Mutational analysis of a minibinder against a Bacteroides BT_2262 family protein

The target is a BT_2262 family domain-containing protein from Bacteroides.

Target sequence: MADNTASPLKSGIYTVAEGSKRTAPSVVAFSGYEIVIFQMEPGIFYISDFLGGWYDQRAGYGPDYAMVGKFELNDDNTITPLESYVAGWGDSMDQMTNTLLDPATGTLKWTVAYAGQLSFDIIVKQ

Starting minibinder sequence: SDERRRELAAEIRRLRRRAARLYRRLRRALKRGDLDEAREAFQAYRRTKDQLKQVHSEQRAVDQ

Folding the sequences together gives this model.
Amino acid sequence: MADNTASPLKSGIYTVAEGSKRTAPSVVAFSGYEIVIFQMEPGIFYISDFLGGWYDQRAGYGPDYAMVGKFELNDDNTITPLESYVAGWGDSMDQMTNTLLDPATGTLKWTVAYAGQLSFDIIVKQ
Amino acid sequence: SDERRRELAAEIRRLRRRAARLYRRLRRALKRGDLDEAREAFQAYRRTKDQLKQVHSEQRAVDQ
């Protein structure tokens, strides 16, 4: 009997894929930056930057402006944020939506609302 | 004070450099599949990010 269950998310270096963009206040595409996702416990992951390198690497502000945090991978391949913060500004995400680990392509995606007026669609792959 | 502000800025720069070194160590370990080394580097990297959070918080309090 064929097993169609997707593999769990692996610890590793992920690249921000084409299709990633800031969508508010205006659309700006970006890709190619690296982030780290590392399993801390079964189903619980550290992530180095929920914003996919937007401030840290694209703007060049450095790692204290990456949105570091943790998330849970759910049985339905969605993710739920457990914590987030941007050390340099002392704030955290407003909301995360549109989450999915896609087992056919090995990609993980999410949308993050931040700072009241910003929104980011992020897609990452190994 | 200006002296305290300069001290905090220097500490932030030091911690940024440490974070960058630890990220590279973590990256190399992950590429080699050396999960024990990766875990050690990850824990140190996370502690450094937490220190950055704390020093930035102190800097904001001084700057208010």

All structures, and all effects of mutations on binding, are computed rather than measured.

Carrying R16K/L30A/R39I, the binder is predicted to bind far more weakly than its parent, the starting design. On helix 1, K16 retains the salt bridge to target D64, while A30 still touches target I13 but no longer reaches G12 or F38. On helix 2, I39 keeps target F38 and adds M40. Reduced nonpolar coverage at position 30 may contribute, but the three effects cannot be separated.

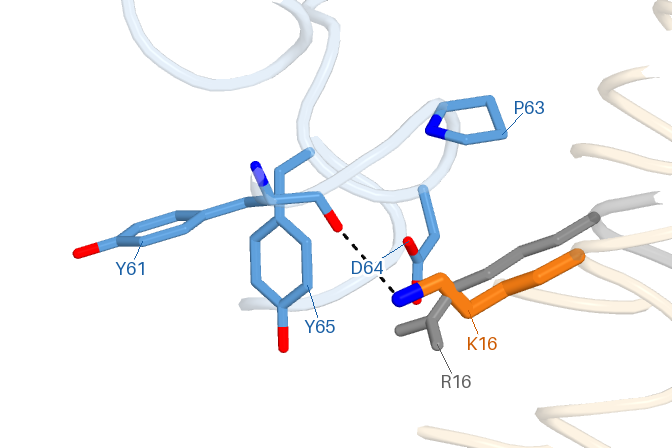
R16K near target Y61, P63 and D64, with the old side chain in gray, the new one in orange and target residues in blue. Here and below, any dashes link polar atoms that lie close in one sampled model; the text follows the consensus of the predictions, so the two can differ.

With L26Q/R27E/D50A, the modelled complex seems far more loosely bound. In the parent, L26 rests against target V36, R27 lies on target I13 and pairs with E34, and D50 has no stable partner. The candidate cannot be placed reliably, so its contacts are unknown. A polar amide beside valine and a carboxylate facing glutamate are both plausible liabilities.

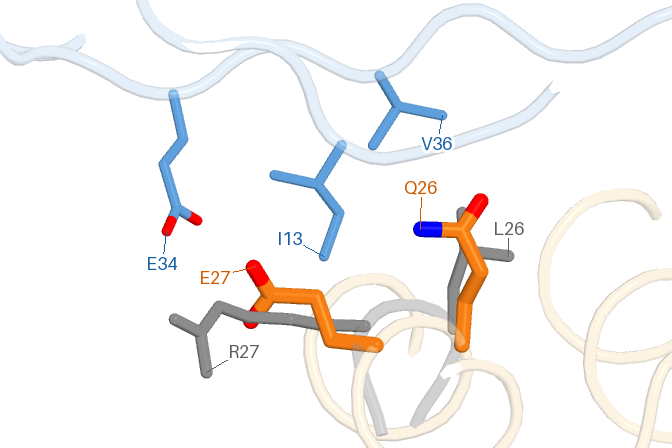
R27E and L26Q, superimposed on the parent's pose, near target I13, E34 and V36.

Our model suggests that R27I/L52Y/H56Y strongly hinders recognition of the target. Binder I27 stays against target I13 but cannot form the salt bridge to E34. On helix 2, both tyrosines hydrogen-bond to target D64, as H56 does in the parent, while binder R16 loses its close packing against that aspartate. The missing charge pair or crowding around D64 could be responsible.

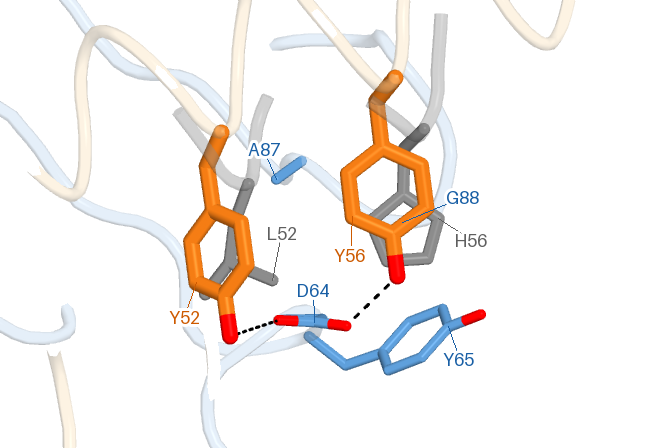
H56Y and L52Y near target D64, Y65, A87 and G88.

Carrying R16Y alone, the binder is expected to be weaker than the parent. Tyrosine replaces the salt bridge to target D64 with a hydrogen bond and gives up contact with P63. Binder L52 and H56 also lose packing against target D64, which suggests that the ring disturbs the fit of the neighbouring helix.

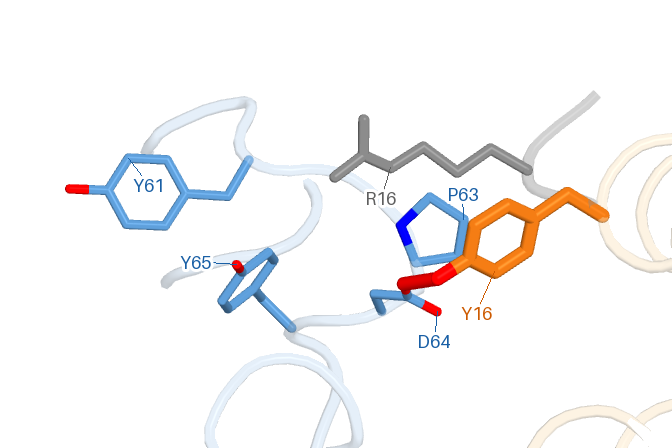
R16Y beside target Y61, P63, D64 and Y65.

With R27W, the predicted complex seems much looser. The mutation removes the arginine that spans target I13 and E34, and no dependable binding geometry emerges. The bulky indole may be hard to accommodate here, although there are no new contacts to confirm this.

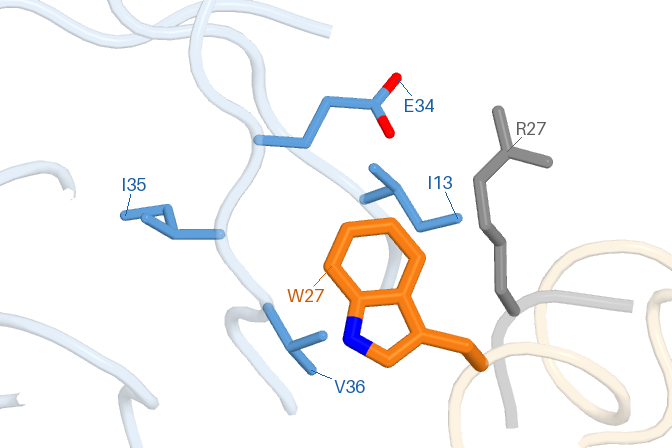
R27W with target I13, E34, I35 and V36.

Our model suggests that R27I/A38Y/D50F severely impairs recognition. The charge that pairs with target E34 is again removed, and large rings replace binder A38, which only grazes target F38, and binder D50, which has no regular contact. The candidate's placement is too uncertain to reveal the cause, and the starting design remains the parent.

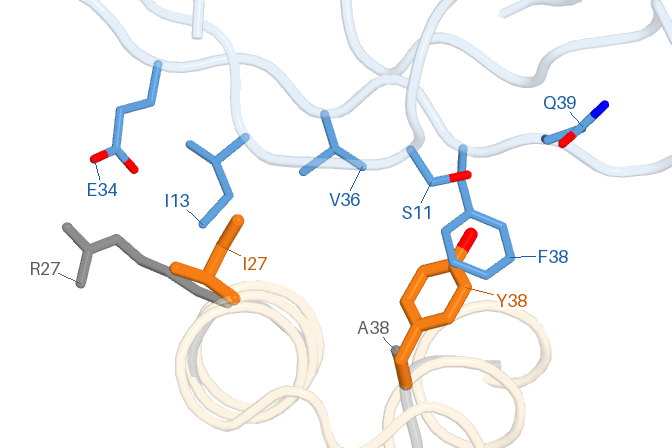
R27I and A38Y, overlaid on the parent's pose, near target I13, E34, V36 and F38.

Carrying L30V, the binder is predicted to be stronger than the parent. Near the end of helix 1, leucine touches target G12, I13 and F38, whereas valine touches only G12. However, binder L35 and A38 now settle against target F38, and binder Y23 meets target S48. The shorter, still hydrophobic side chain may let the surrounding surface sit closer. This candidate becomes the parent.

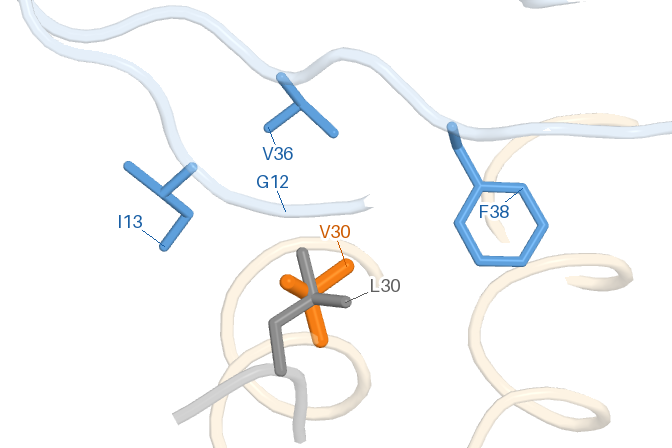
L30V beside target G12, I13, V36 and F38.

With F42Y, the modelled complex seems far more loosely bound than the new parent. Binder F42, on helix 2, occupies a largely hydrophobic site formed by target V36, F38, M40, Y46, I47 and S48. Tyrosine retains only F38, M40 and Y46, and binder L35 and R39 also lose target F38. The added hydroxyl probably does not fit this site and displaces the ring.

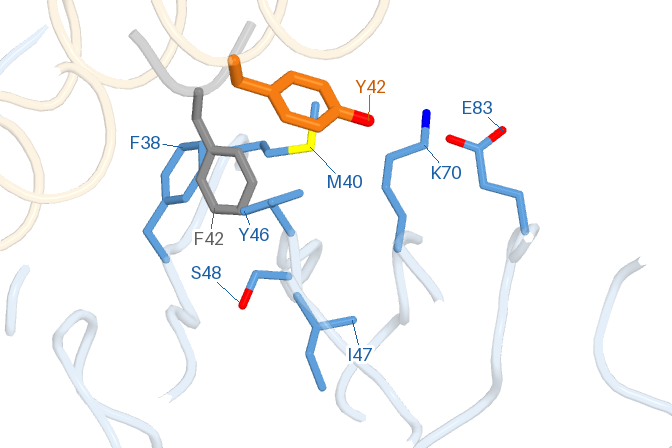
F42Y among target F38, M40, Y46, I47 and S48.

Our model suggests that K53R greatly hinders recognition. On helix 2, arginine preserves the lysine's contacts with target Y85 and A87 and adds G90, so the local contacts do not explain the result. Farther away, binder F42 loses target V36, M40 and S48, which may indicate an unfavourable shift of the helix.

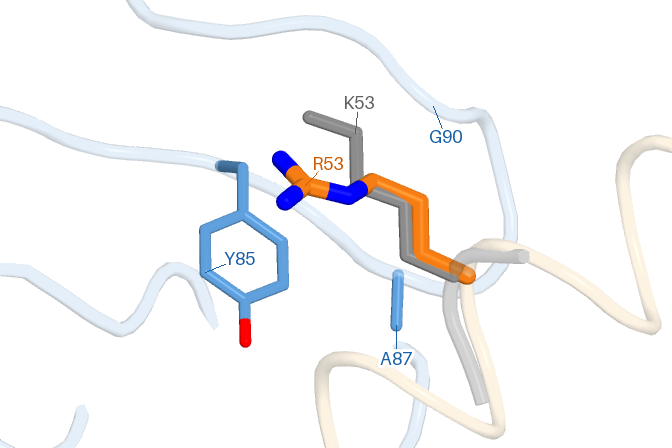
K53R near target Y85, A87 and G90.

Carrying L26I, the binder is expected to bind more weakly than the parent. Isoleucine keeps target V36 and also reaches F38, but binder L35 and R39 both lose their contact with that ring. Branching close to the helix 1 backbone may disturb the way neighbouring side chains share this hydrophobic patch.

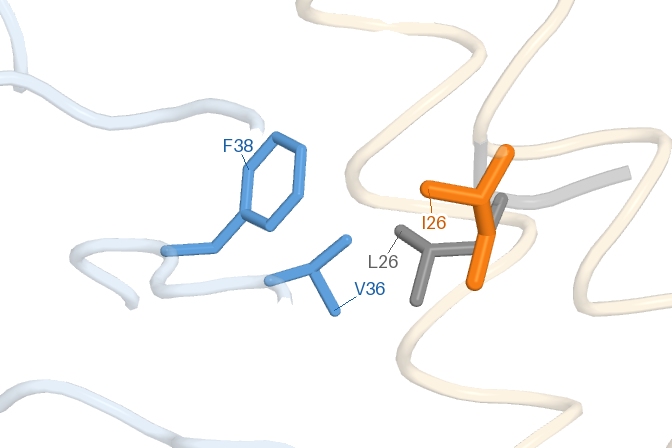
L26I beside target V36 and F38.

With K49F, the predicted complex seems much less tightly bound. Binder K49, on helix 2, lies along target V68 and Y85 and hydrogen-bonds to the backbone of P63. Phenylalanine touches target V68 and A87 but loses Y85 and cannot donate that bond. Leaving the target's backbone carbonyl without its partner is a likely cost.

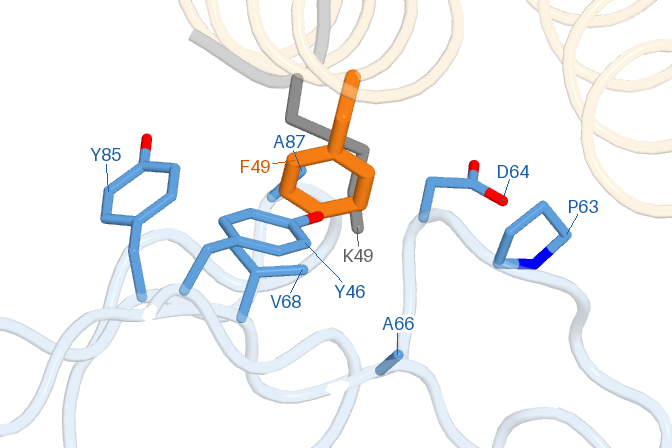
K49F among target P63, D64, V68, Y85 and A87.

Our model suggests that R16S/K53L/H56Y enhances recognition of the target. S16 hydrogen-bonds to target D64 in place of the arginine's salt bridge. L53 offers a nonpolar surface to target Y85 and A87 and extends to G90. Y56 keeps the histidine's hydrogen bond to target D64 and its contacts with A87 and G88, and also presses against D64. Better coverage of these loops may underlie the gain, although no single mutation can be credited. All three join L30V in the new parent.

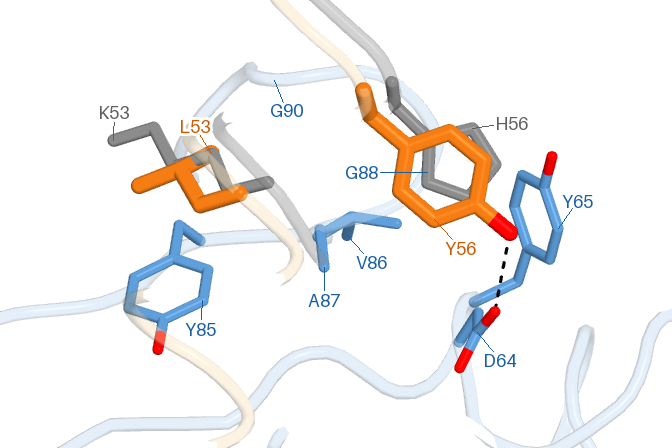
H56Y and K53L near target D64, Y85, A87, G88 and G90.

Carrying K49Q, the binder is predicted to bind about as well as the parent. Glutamine preserves the hydrogen bond to the target P63 backbone and the packing against V68 and Y85, though a backbone hydrogen bond with Y85 disappears. A long hydrogen-bond donor thus appears sufficient without a positive charge. The parent keeps K49.

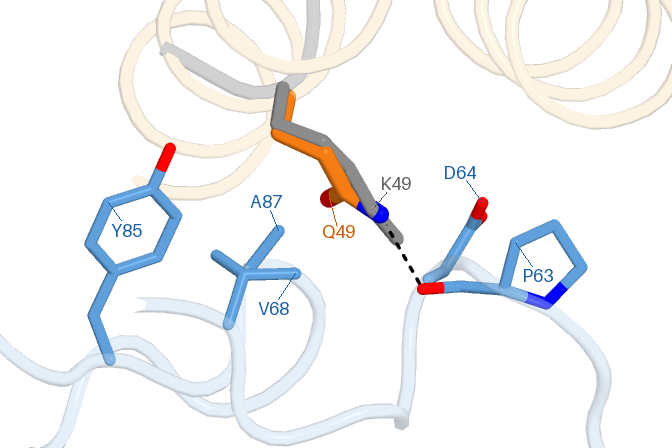
K49Q beside target P63, V68 and Y85.

With R27L, the modelled complex seems about as tightly bound as before. Leucine maintains contact with target I13 while giving up the salt bridge to E34. That charge pair therefore looks dispensable in this parent, which cautions against blaming the earlier results at binder position 27 on charge loss alone. The mutation is not carried forward.

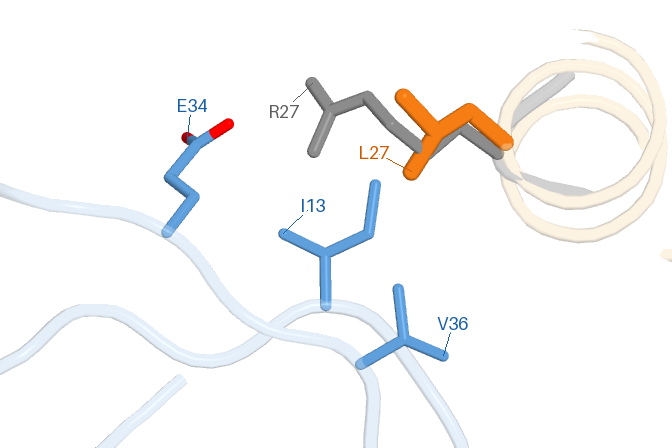
R27L near target I13, E34 and V36.

Our model suggests that L26W/L53Q/Y56F hinders recognition. W26 spreads from target V36 onto F38 and S48, while binder Y23, L35 and F42 each lose an interaction with that patch. Q53 no longer reaches target G90, and F56 retains the tyrosine's packing but lacks its hydrogen bond to target D64. Crowding by tryptophan and the diminished loop contacts could each contribute.

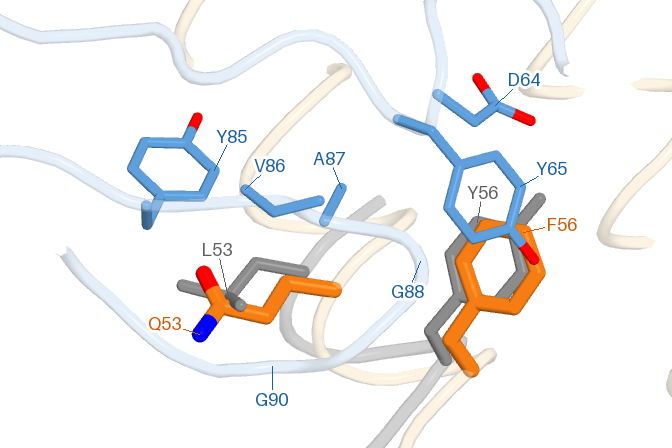
Y56F and L53Q near target D64, Y85, A87, G88 and G90.

Carrying R27V/R46V/Q54E, the binder is expected to be little different from the parent. V27 loses the salt bridge to target E34 and only brushes I13 and V36. On helix 2, V46 still touches target Y46 but forfeits the arginine's contacts with V68 and G69 and its salt bridge to E83. Position 54 makes no consistent contact in either form. Binder D50 is no longer close to the like-charged target E83, which may offset some of these losses. The parent is retained.

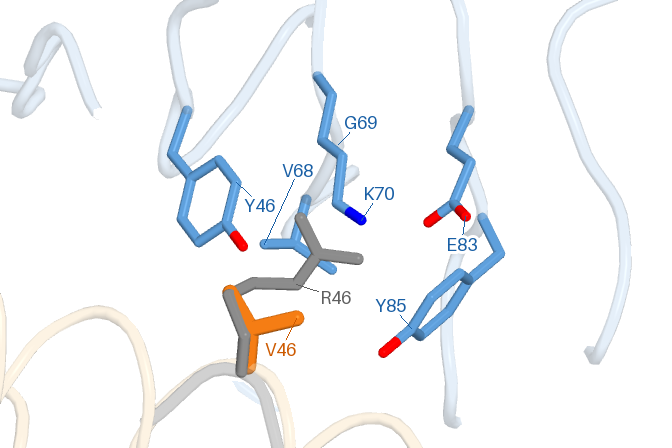
R46V among target Y46, V68, G69 and E83.

With K49I, the predicted complex seems far more loosely bound. Isoleucine touches target P63, V68 and Y85, but the hydrogen bonds to P63 and Y85 are gone, and binder Y23, F42 and R46 also lose interactions. Because glutamine is tolerated whereas phenylalanine and isoleucine are not, the bond to the target P63 backbone is the likeliest requirement.

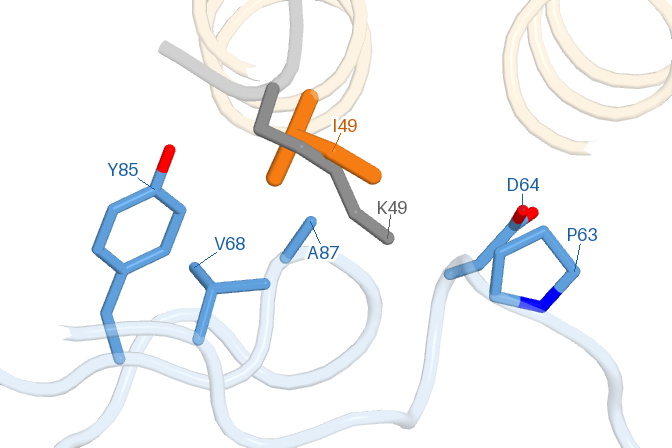
K49I beside target P63, V68 and Y85.

The best design overall is R16S/L30V/K53L/H56Y. It is predicted to bind far better than the starting design, and its interface is modelled with confidence.

Final sequence: SDERRRELAAEIRRLSRRAARLYRRLRRAVKRGDLDEAREAFQAYRRTKDQLLQVYSEQRAVDQ

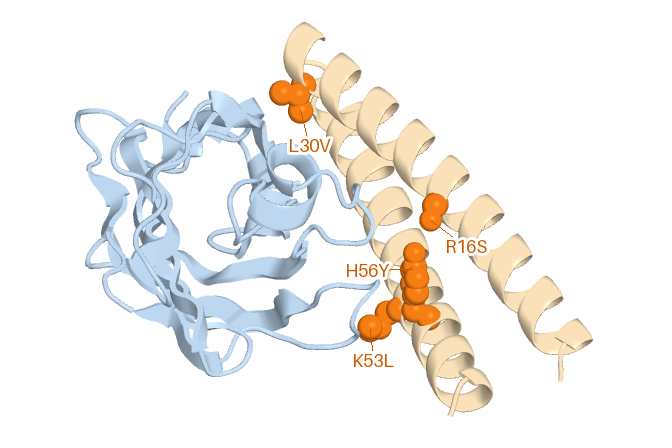
The final complex, with the target in pale blue, the binder in pale orange and side chains that differ from the start as orange spheres.

The predictions favour a binder that fits closely over the target's hydrophobic strand surface at V36, F38, M40 and Y46. Phenylalanine at binder position 42 is central, supported by Y23, L35, A38 and R39. Leucine is preferred to isoleucine at position 26, and the compact valine to leucine at position 30. Tyrosine at 42 is best avoided, as are changes that add local contacts at the expense of their neighbours' fit.

At the target's loops, the predictions favour a long hydrogen-bond donor, lysine or glutamine, at binder position 49 for the backbone of target P63. They also favour the combination of a nonpolar L53 against target Y85, A87 and G90 with the hydroxyls of binder S16 and Y56 directed at target D64. Nonpolar residues at 49, arginine at 53 and tyrosine at 16 are disfavoured. The salt bridges from binder positions 27 and 46 appear optional in the best design, although tryptophan at 27 fares poorly in the starting one. Overall, predicted binding seems to depend more on side-chain shape and well-placed hydrogen bonds than on charge pairing.